Mutational analysis of a nanobody designed against a YlxR domain-containing protein

The starting design is a 125-residue nanobody that sits with its CDR2 and CDR3 loops against a YlxR domain-containing protein from Bacillota. All structures and binding effects described here are predictions, and none is a measurement.

Target sequence: MKEKPLRLDCVNNIRKEKDSLLRIVLTPSGTVEVDPTGKMNGRGAYLTPDTQTLEKAIKTKRLEKTLGVVIDEKVYQKIRRYLVD

Starting design: DVQLVESGGGLVNPGGSLRLSCAASGRTFSDYIMGWFRQAPGKEREFVVAISGRGKTLDAVSLEGRFTISRDNAKNTVYLQINSLRPEDTAVYYCASTDRPRPFLTPVPESYAYWGQGTLVTVSS

Here is the predicted structure of the unmutated complex.
Amino acid sequence: MKEKPLRLDCVNNIRKEKDSLLRIVLTPSGTVEVDPTGKMNGRGAYLTPDTQTLEKAIKTKRLEKTLGVVIDEKVYQKIRRYLVD
Amino acid sequence: DVQLVESGGGLVNPGGSLRLSCAASGRTFSDYIMGWFRQAPGKEREFVVAISGRGKTLDAVSLEGRFTISRDNAKNTVYLQINSLRPEDTAVYYCASTDRPRPFLTPVPESYAYWGQGTLVTVSS
């Protein structure tokens, strides 16, 4: 039996399988990056990768609060490019 | 069984255009993420572009929008339109598919389970 790790979707405050979430990372150099591998070094935050959740993250600043940094609009646009909806 | 077969490679002049095809068989890929990668001699395999089942696309920023992916689900086929070809675009181009439907587009080769044999594109210098 294979167990799948759970992670918190910081925007919707629900725990989901890691494979269903997109990781956003604050790297050691201080940049915020989209991490589709889940393996990049740094402090991570996860969100459900759909348009509704991204718009909520932008309005509520949940990713910024979770990572402890201001997030440039370019980063939000980059996240939007990964969404399949 | 699952097969991906690329075609359309060849020799082209700089500034030219080329359209590659990837015929998929053995299953319907309409719900899967499909992508194109390339590998130049002596270099690592590089992400080019991917497309979701709904037609949303992700391309490598470094390629400056010169590469466009499309899909024809009725033919179970994916295409790569390459414009403004440069000598550094010379590579073997590979079509790939994820192992399952995925919730986000991915440029990571390890996310792709099925690969074609590749088709060679040579841009004269």
């Amino acid at each position: 039996m294979k167990e799948k790790p759970l992670r918190l979707d910081c925007v919707n405050n629900i725990r989901k399988e890691k494979d269903s979430l997109l990781r956003i990372v604050l790297t050691p150099s201080g940049t915020v990056e989209v991490d589709p591998t889940g393996k990049m070094n740094g402090r991570g935050a996860y969100l459900t990768p759909d348009t509704q959740t991204l718009e909520k993250a932008i309005k509520t600043k949940r990713l910024e609060k979770t990572l402890g940094v201001v997030i440039d609009e370019k980063v939000y646009q980059k996240i939007r490019r990964y969404l399949v909806d | 069984d699952v097969q991906l077969v690329e075609s359309g490679g060849g020799l082209v002049n700089p500034g030219g255009s080329l359209r590659l095809s990837c015929a998929a068989s053995g299953r319907t890929f309409s719900d899967y993420i499909m992508g194109w990668f390339r590998q130049a001699p002596g270099k690592e395999r590089e992400f080019v572009v991917a497309i979701s089942g709904r037609g949303k696309t992700l391309d490598a920023v470094s390629l400056e929008g010169r590469f466009t992916i499309s899909r024809d689900n009725a033919k179970n086929t994916v295409y790569l339109q390459i414009n403004s070809l440069r000598p550094e675009d010379t590579a073997v181009y590979y079509c790939a598919s994820t192992d399952r439907p995925r919730p986000f587009l991915t440029p990571v080769p390890e996310s792709y389970a099925y690969w074609g044999q590749g088709t060679l594109v040579t841009v004269s210098s």

Residues are numbered sequentially along each chain, not by an antibody scheme. In CDR2, binder S52, K56, L58 and D59 lie along the target's C-terminal stretch from R80 to V84. In CDR3, binder R100 pairs with target D19, while binder P103, F104, L105, P107 and V108 cover a surface formed by target S20, L22, P36, T37, P49 and Y82. Each variant is made by mutating the best binder so far, called the incumbent, and is compared with it.

S to A at position 52 produces much tighter predicted binding than the starting design. Both side chains rest against target V84, so removing the hydroxyl plausibly gives that valine a better-matched, nonpolar neighbor. Contacts also shift elsewhere: binder L105 reaches target V84, binder T106 replaces P107 against target P36, and binder L58 leaves target Y82. The A52 variant becomes the incumbent.

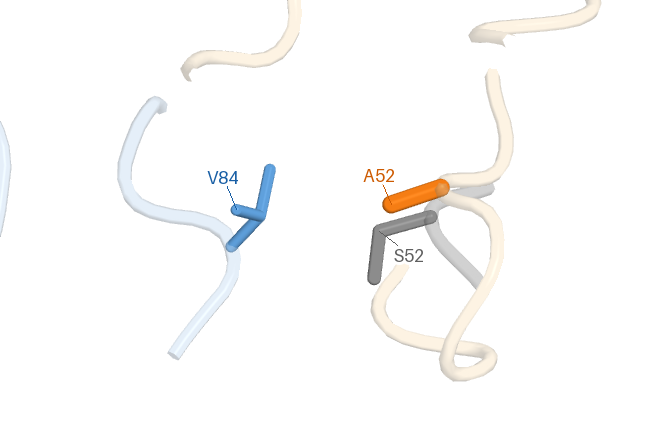
S to A at position 52 beside target V84, with the old side chain gray, the new one orange and the target blue. Each close-up shows one of several predicted models, with close polar atoms joined by dashes; only those that persist from model to model count as bonds in the text.

The predicted effect of K to L at position 56 is strongly unfavorable. This CDR2 lysine hydrogen-bonds to the backbone of target R80 and L83 and lies against target L83 and V84. Leucine keeps only the V84 contact. Backbone carbonyls near the end of a helix are good partners for an ammonium group, and a hydrocarbon side chain cannot satisfy them, which probably explains the loss.

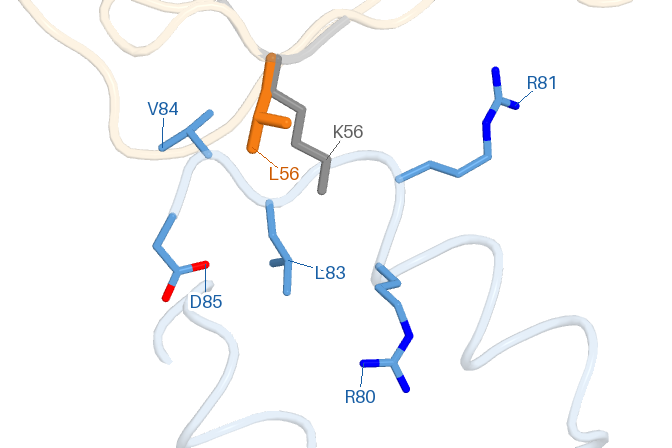
K to L at position 56, with target R80, R81, L83, V84 and D85.

Together, P to Y at position 103 and L to E at position 105 greatly weaken predicted binding. In the incumbent, P103 rests on target S20 and P49, while L105 touches target Y82 and V84 and shares a backbone hydrogen bond with Y82. The variant cannot be placed reliably on the target. Added bulk at 103 or a charge in the nonpolar surroundings of 105 could be responsible.

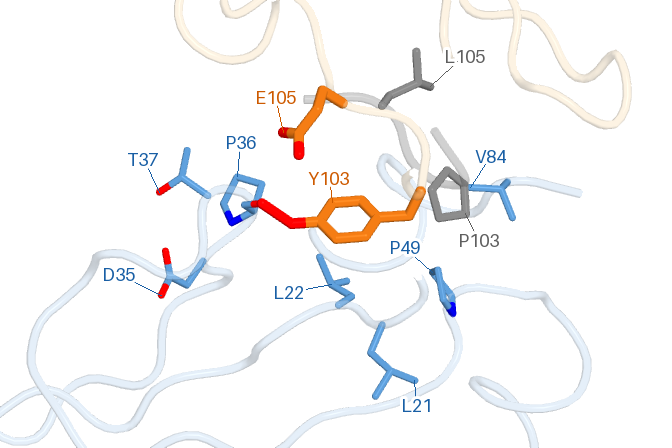
P to Y at position 103 and L to E at position 105, with target residues including L22, P36, P49 and V84.

With P to A at position 103, computed binding moves downward. Alanine still meets target S20 and P49, but binder L105 loses target V84 and binder T106 loses target P36. Because proline restricts the backbone, it may serve here to shape CDR3 as well as to touch the target.

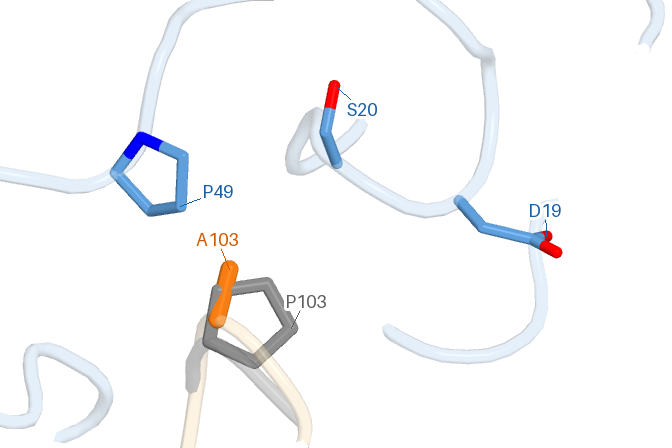
P to A at position 103, with target D19, S20 and P49.

F to Y at position 104, combined with V to E at position 108, is predicted to render the binder far less potent. Tyrosine keeps the phenylalanine's contacts with target L22, P36, P49 and Y82 and adds a hydrogen bond to the P36 backbone. Glutamate, like valine, lies on target P36 and T37. Stripping water from the new polar groups may cost more than that bond returns, although neither mutation is tested separately.

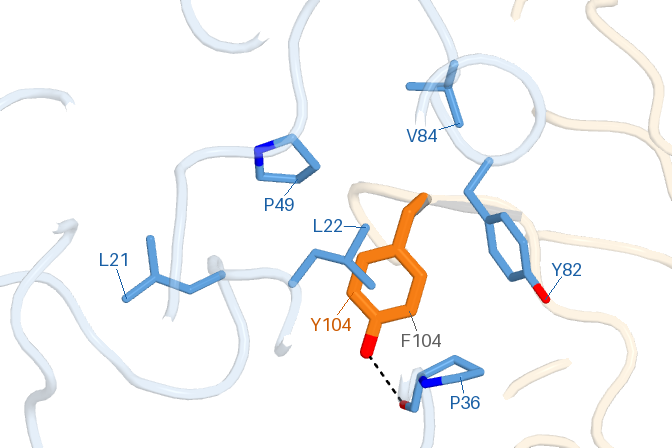
F to Y at position 104, with target L21, L22, P36, P49, Y82 and V84.

The variant with P to L at position 107 is expected to bind much less avidly than the incumbent. The proline sits against target Y82, and with leucine no dependable binding arrangement emerges. The longer side chain may not fit, or CDR3 may need the proline's backbone constraint.

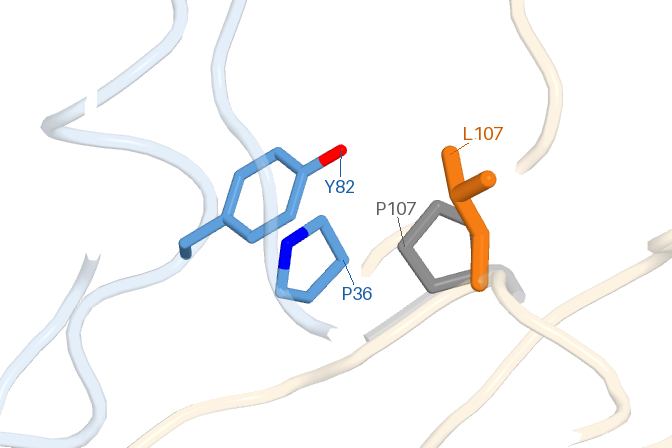
P to L at position 107, laid onto the earlier design's pose, with target P36 and Y82.

R to P at position 100 produces looser predicted binding. The arginine forms a salt bridge from CDR3 to target D19, whereas proline makes no lasting contact with the target. Loss of the charge pair is the simplest explanation, though proline could also distort the loop.

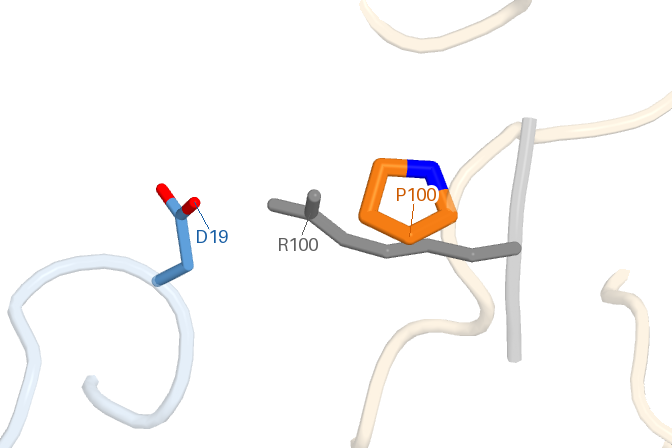
R to P at position 100, with target D19.

For I to T at position 33, the computed effect on binding is unfavorable. This CDR1 isoleucine only grazes target V84, and the smaller, more polar threonine has no persistent target contact. Binder R102 gains a salt bridge with target D19, but binder K56 loses its hydrogen bond to the backbone of target R80. The isoleucine may therefore support the interface indirectly.

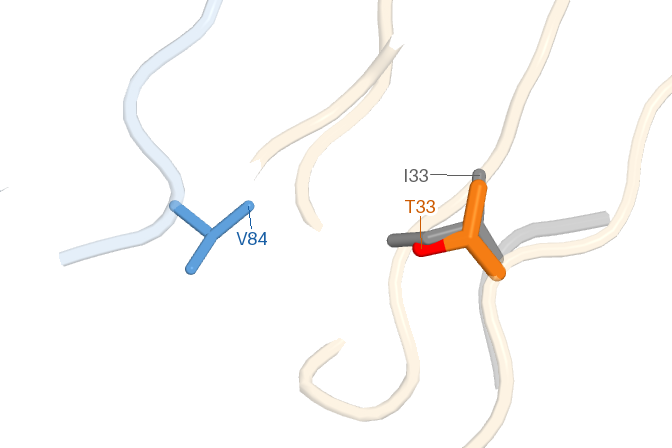
I to T at position 33, with target V84.

P to K at position 103 weakens modelled binding. Packing against target S20 and P49 gives way to a backbone hydrogen bond with target V84, and binder L105 no longer touches that valine. The change of partners suggests a rearranged loop, consistent with the shaping role for proline inferred from the alanine variant.

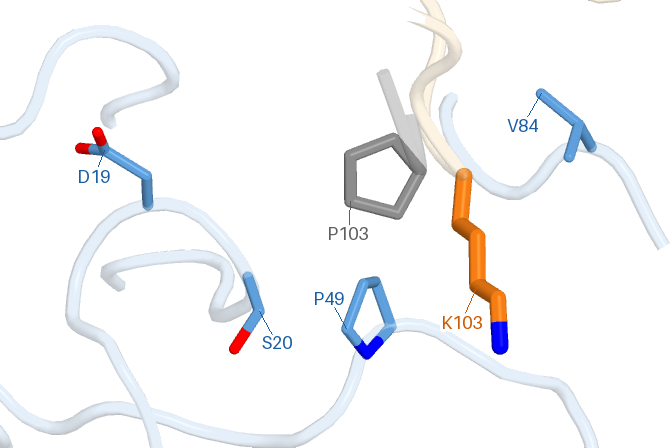
P to K at position 103, with target D19, S20, P49 and V84.

When K to V at position 56 accompanies L to E at position 105, predicted binding drops steeply. The variant has no trustworthy placement, so its contacts cannot be read. Valine lacks the lysine's ability to donate side-chain hydrogen bonds to target R80 and L83, and glutamate brings charge where leucine meets target Y82 and V84. Either could contribute.

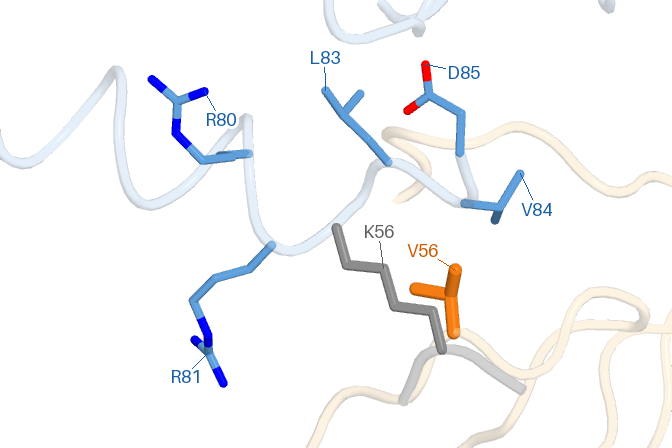
K to V at position 56, laid onto the earlier design's pose, with target residues including R80, L83 and V84.

S to H at position 111 is predicted to make the binder more potent. This CDR3 position is peripheral: serine brushes target P36 and T37, and histidine brushes only P36. Elsewhere, binder L58 regains target Y82, binder P107 replaces T106 against target P36, and binder L105 leaves target V84. The histidine's own contacts do not explain the gain, which may come from this resettling. The new incumbent carries A52 and H111.

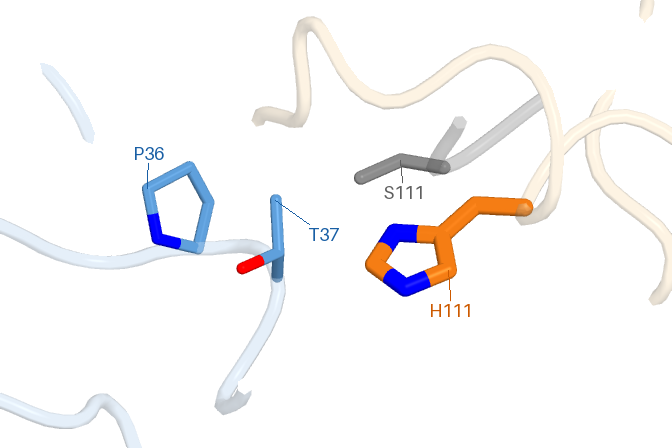
S to H at position 111, with target P36 and T37.

The variant with V to D at position 108 and H to N at position 111 is expected to bind far less avidly. Aspartate retains the valine's contact with target T37 but loses target P36, while asparagine only skims both. A new salt bridge between binder E110 and target K39 evidently does not compensate. An acidic residue at 108 again accompanies a large loss, but removal of the favorable histidine confounds the comparison.

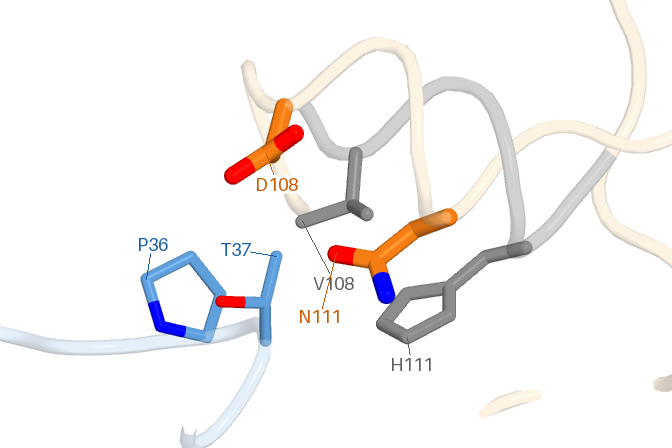
V to D at position 108 and H to N at position 111, with target P36 and T37.

T to S at position 57, together with L to I at position 105, produces tighter predicted binding. Binder residue 57, in CDR2, stays in marginal contact with target R81. Isoleucine preserves both the packing and the backbone hydrogen bond with target Y82, and binder K56 shifts its packing from target V84 to R81. A beta-branched residue at 105 might steady the backbone, but the gain cannot be assigned to either mutation. Both join A52 and H111 in the incumbent.

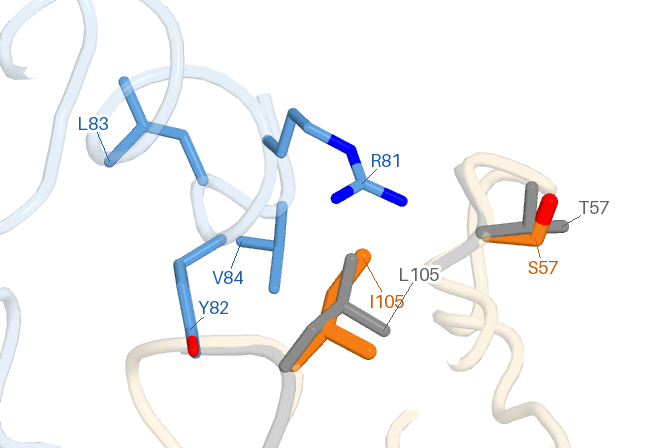
T to S at position 57 and L to I at position 105, with target R81, Y82, L83 and V84.

On its own, K to V at position 56 has a strongly unfavorable predicted effect. The hydrogen bonds to the backbone of target R80 and L83 disappear, along with packing on target R81 and L83, leaving only contact with target V84. The result mirrors that for leucine and supports a need for the lysine's reach and charged tip.

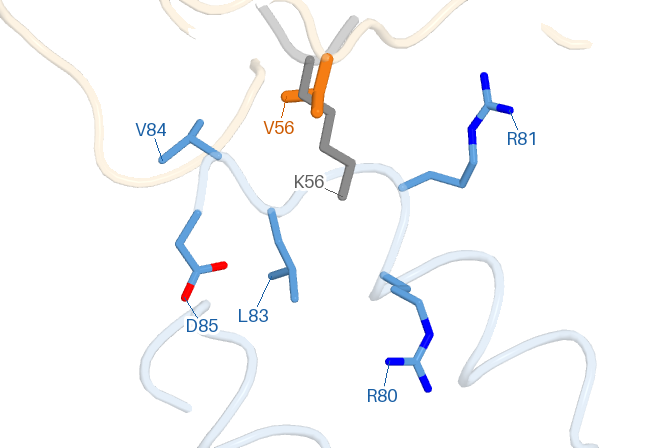
K to V at position 56, with target R80, R81, L83, V84 and D85.

A to M at position 52, paired with D to W at position 59, severely weakens computed binding. In the incumbent, A52 fits against target V84, and D59 holds target R81 through a salt bridge and a backbone hydrogen bond. The variant's position on the target is uncertain. Both replacements are much larger, and tryptophan removes the complementary charge, so crowding and lost attraction are both plausible causes.

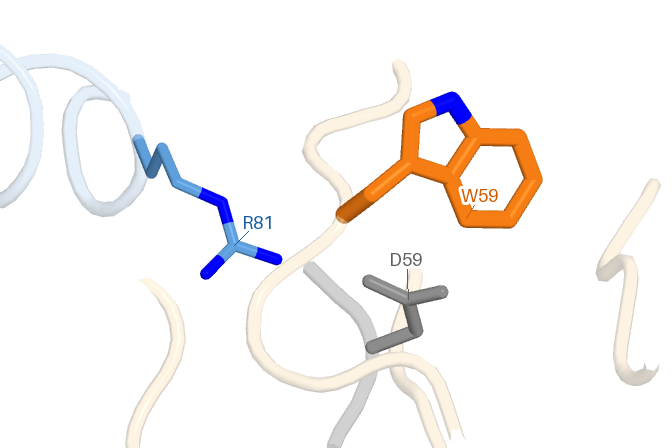
D to W at position 59, laid onto the earlier design's pose, with target R81.

With P to G at position 107, predicted binding moves sharply downward. The proline ring lies against target P36 and Y82, while glycine maintains no target contact. The mutation removes nonpolar surface and frees the backbone, both of which probably count against it.

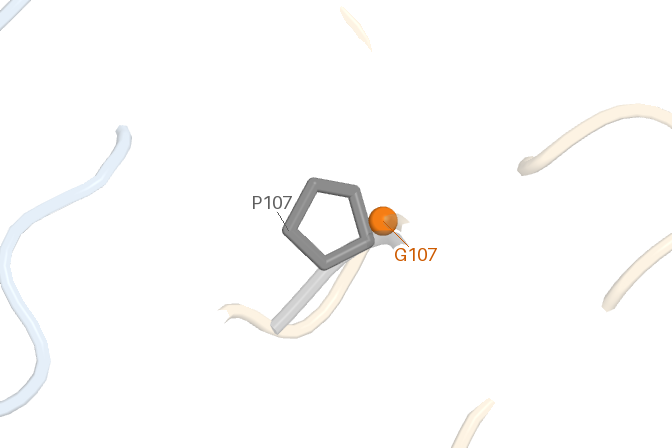
P to G at position 107, with the old binder laid onto the new pose.

P to V at position 107 is predicted to leave the binder less potent. Valine makes only glancing contact with target P36 and Y82, where proline packs against both. The penalty is milder than for glycine or leucine, suggesting that a compact nonpolar side chain partly substitutes for the ring. The incumbent is retained.

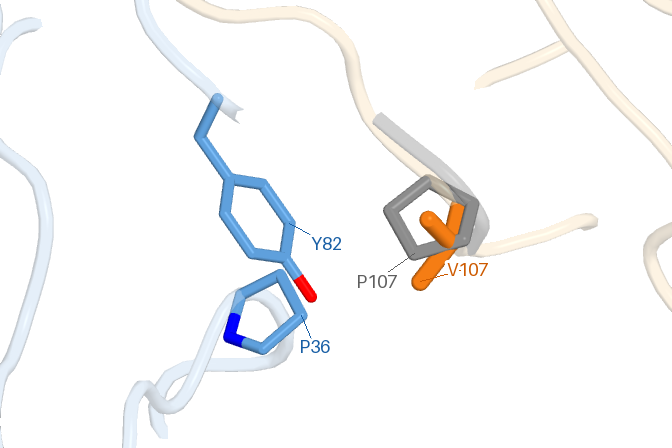
P to V at position 107, with target P36 and Y82.

The best design overall carries S to A at position 52, T to S at position 57, L to I at position 105 and S to H at position 111. Its predicted binding is far better than that of the starting design, and its interface is modelled with confidence.

Final design: DVQLVESGGGLVNPGGSLRLSCAASGRTFSDYIMGWFRQAPGKEREFVVAIAGRGKSLDAVSLEGRFTISRDNAKNTVYLQINSLRPEDTAVYYCASTDRPRPFITPVPEHYAYWGQGTLVTVSS

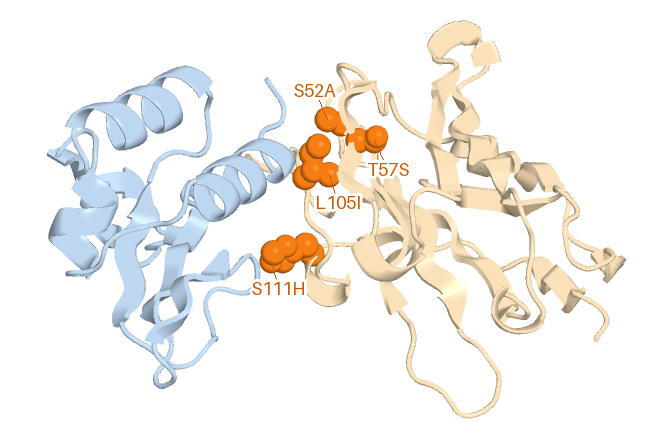
The final complex, with the target pale blue, the binder pale orange and side chains that differ from the start as orange spheres.

Against this target, the predictions favor a CDR2 that complements the C-terminal stretch. This means a small nonpolar residue at binder position 52 beside target V84, and lysine at 56 to reach the backbone of target R80 and L83. Binder L58 and D59 add packing and charge pairing at target R81, though neither is tested alone. In CDR3, the predictions favor arginine at 100 opposite target D19 and prolines at 103 and 107. Binder F104, I105 and V108 complete a nonpolar face over target L22, P36, T37, P49 and Y82, although the evidence for these three comes from paired mutations. At the binder's rim, H111 is preferred to serine and I33 to threonine despite their slight contacts.

The predictions argue against aliphatic replacements for binder K56 and against replacing either of these prolines. More tentatively, they disfavor acidic residues at 105 or 108, an added hydroxyl at 104, and bulky residues at 52 and 59.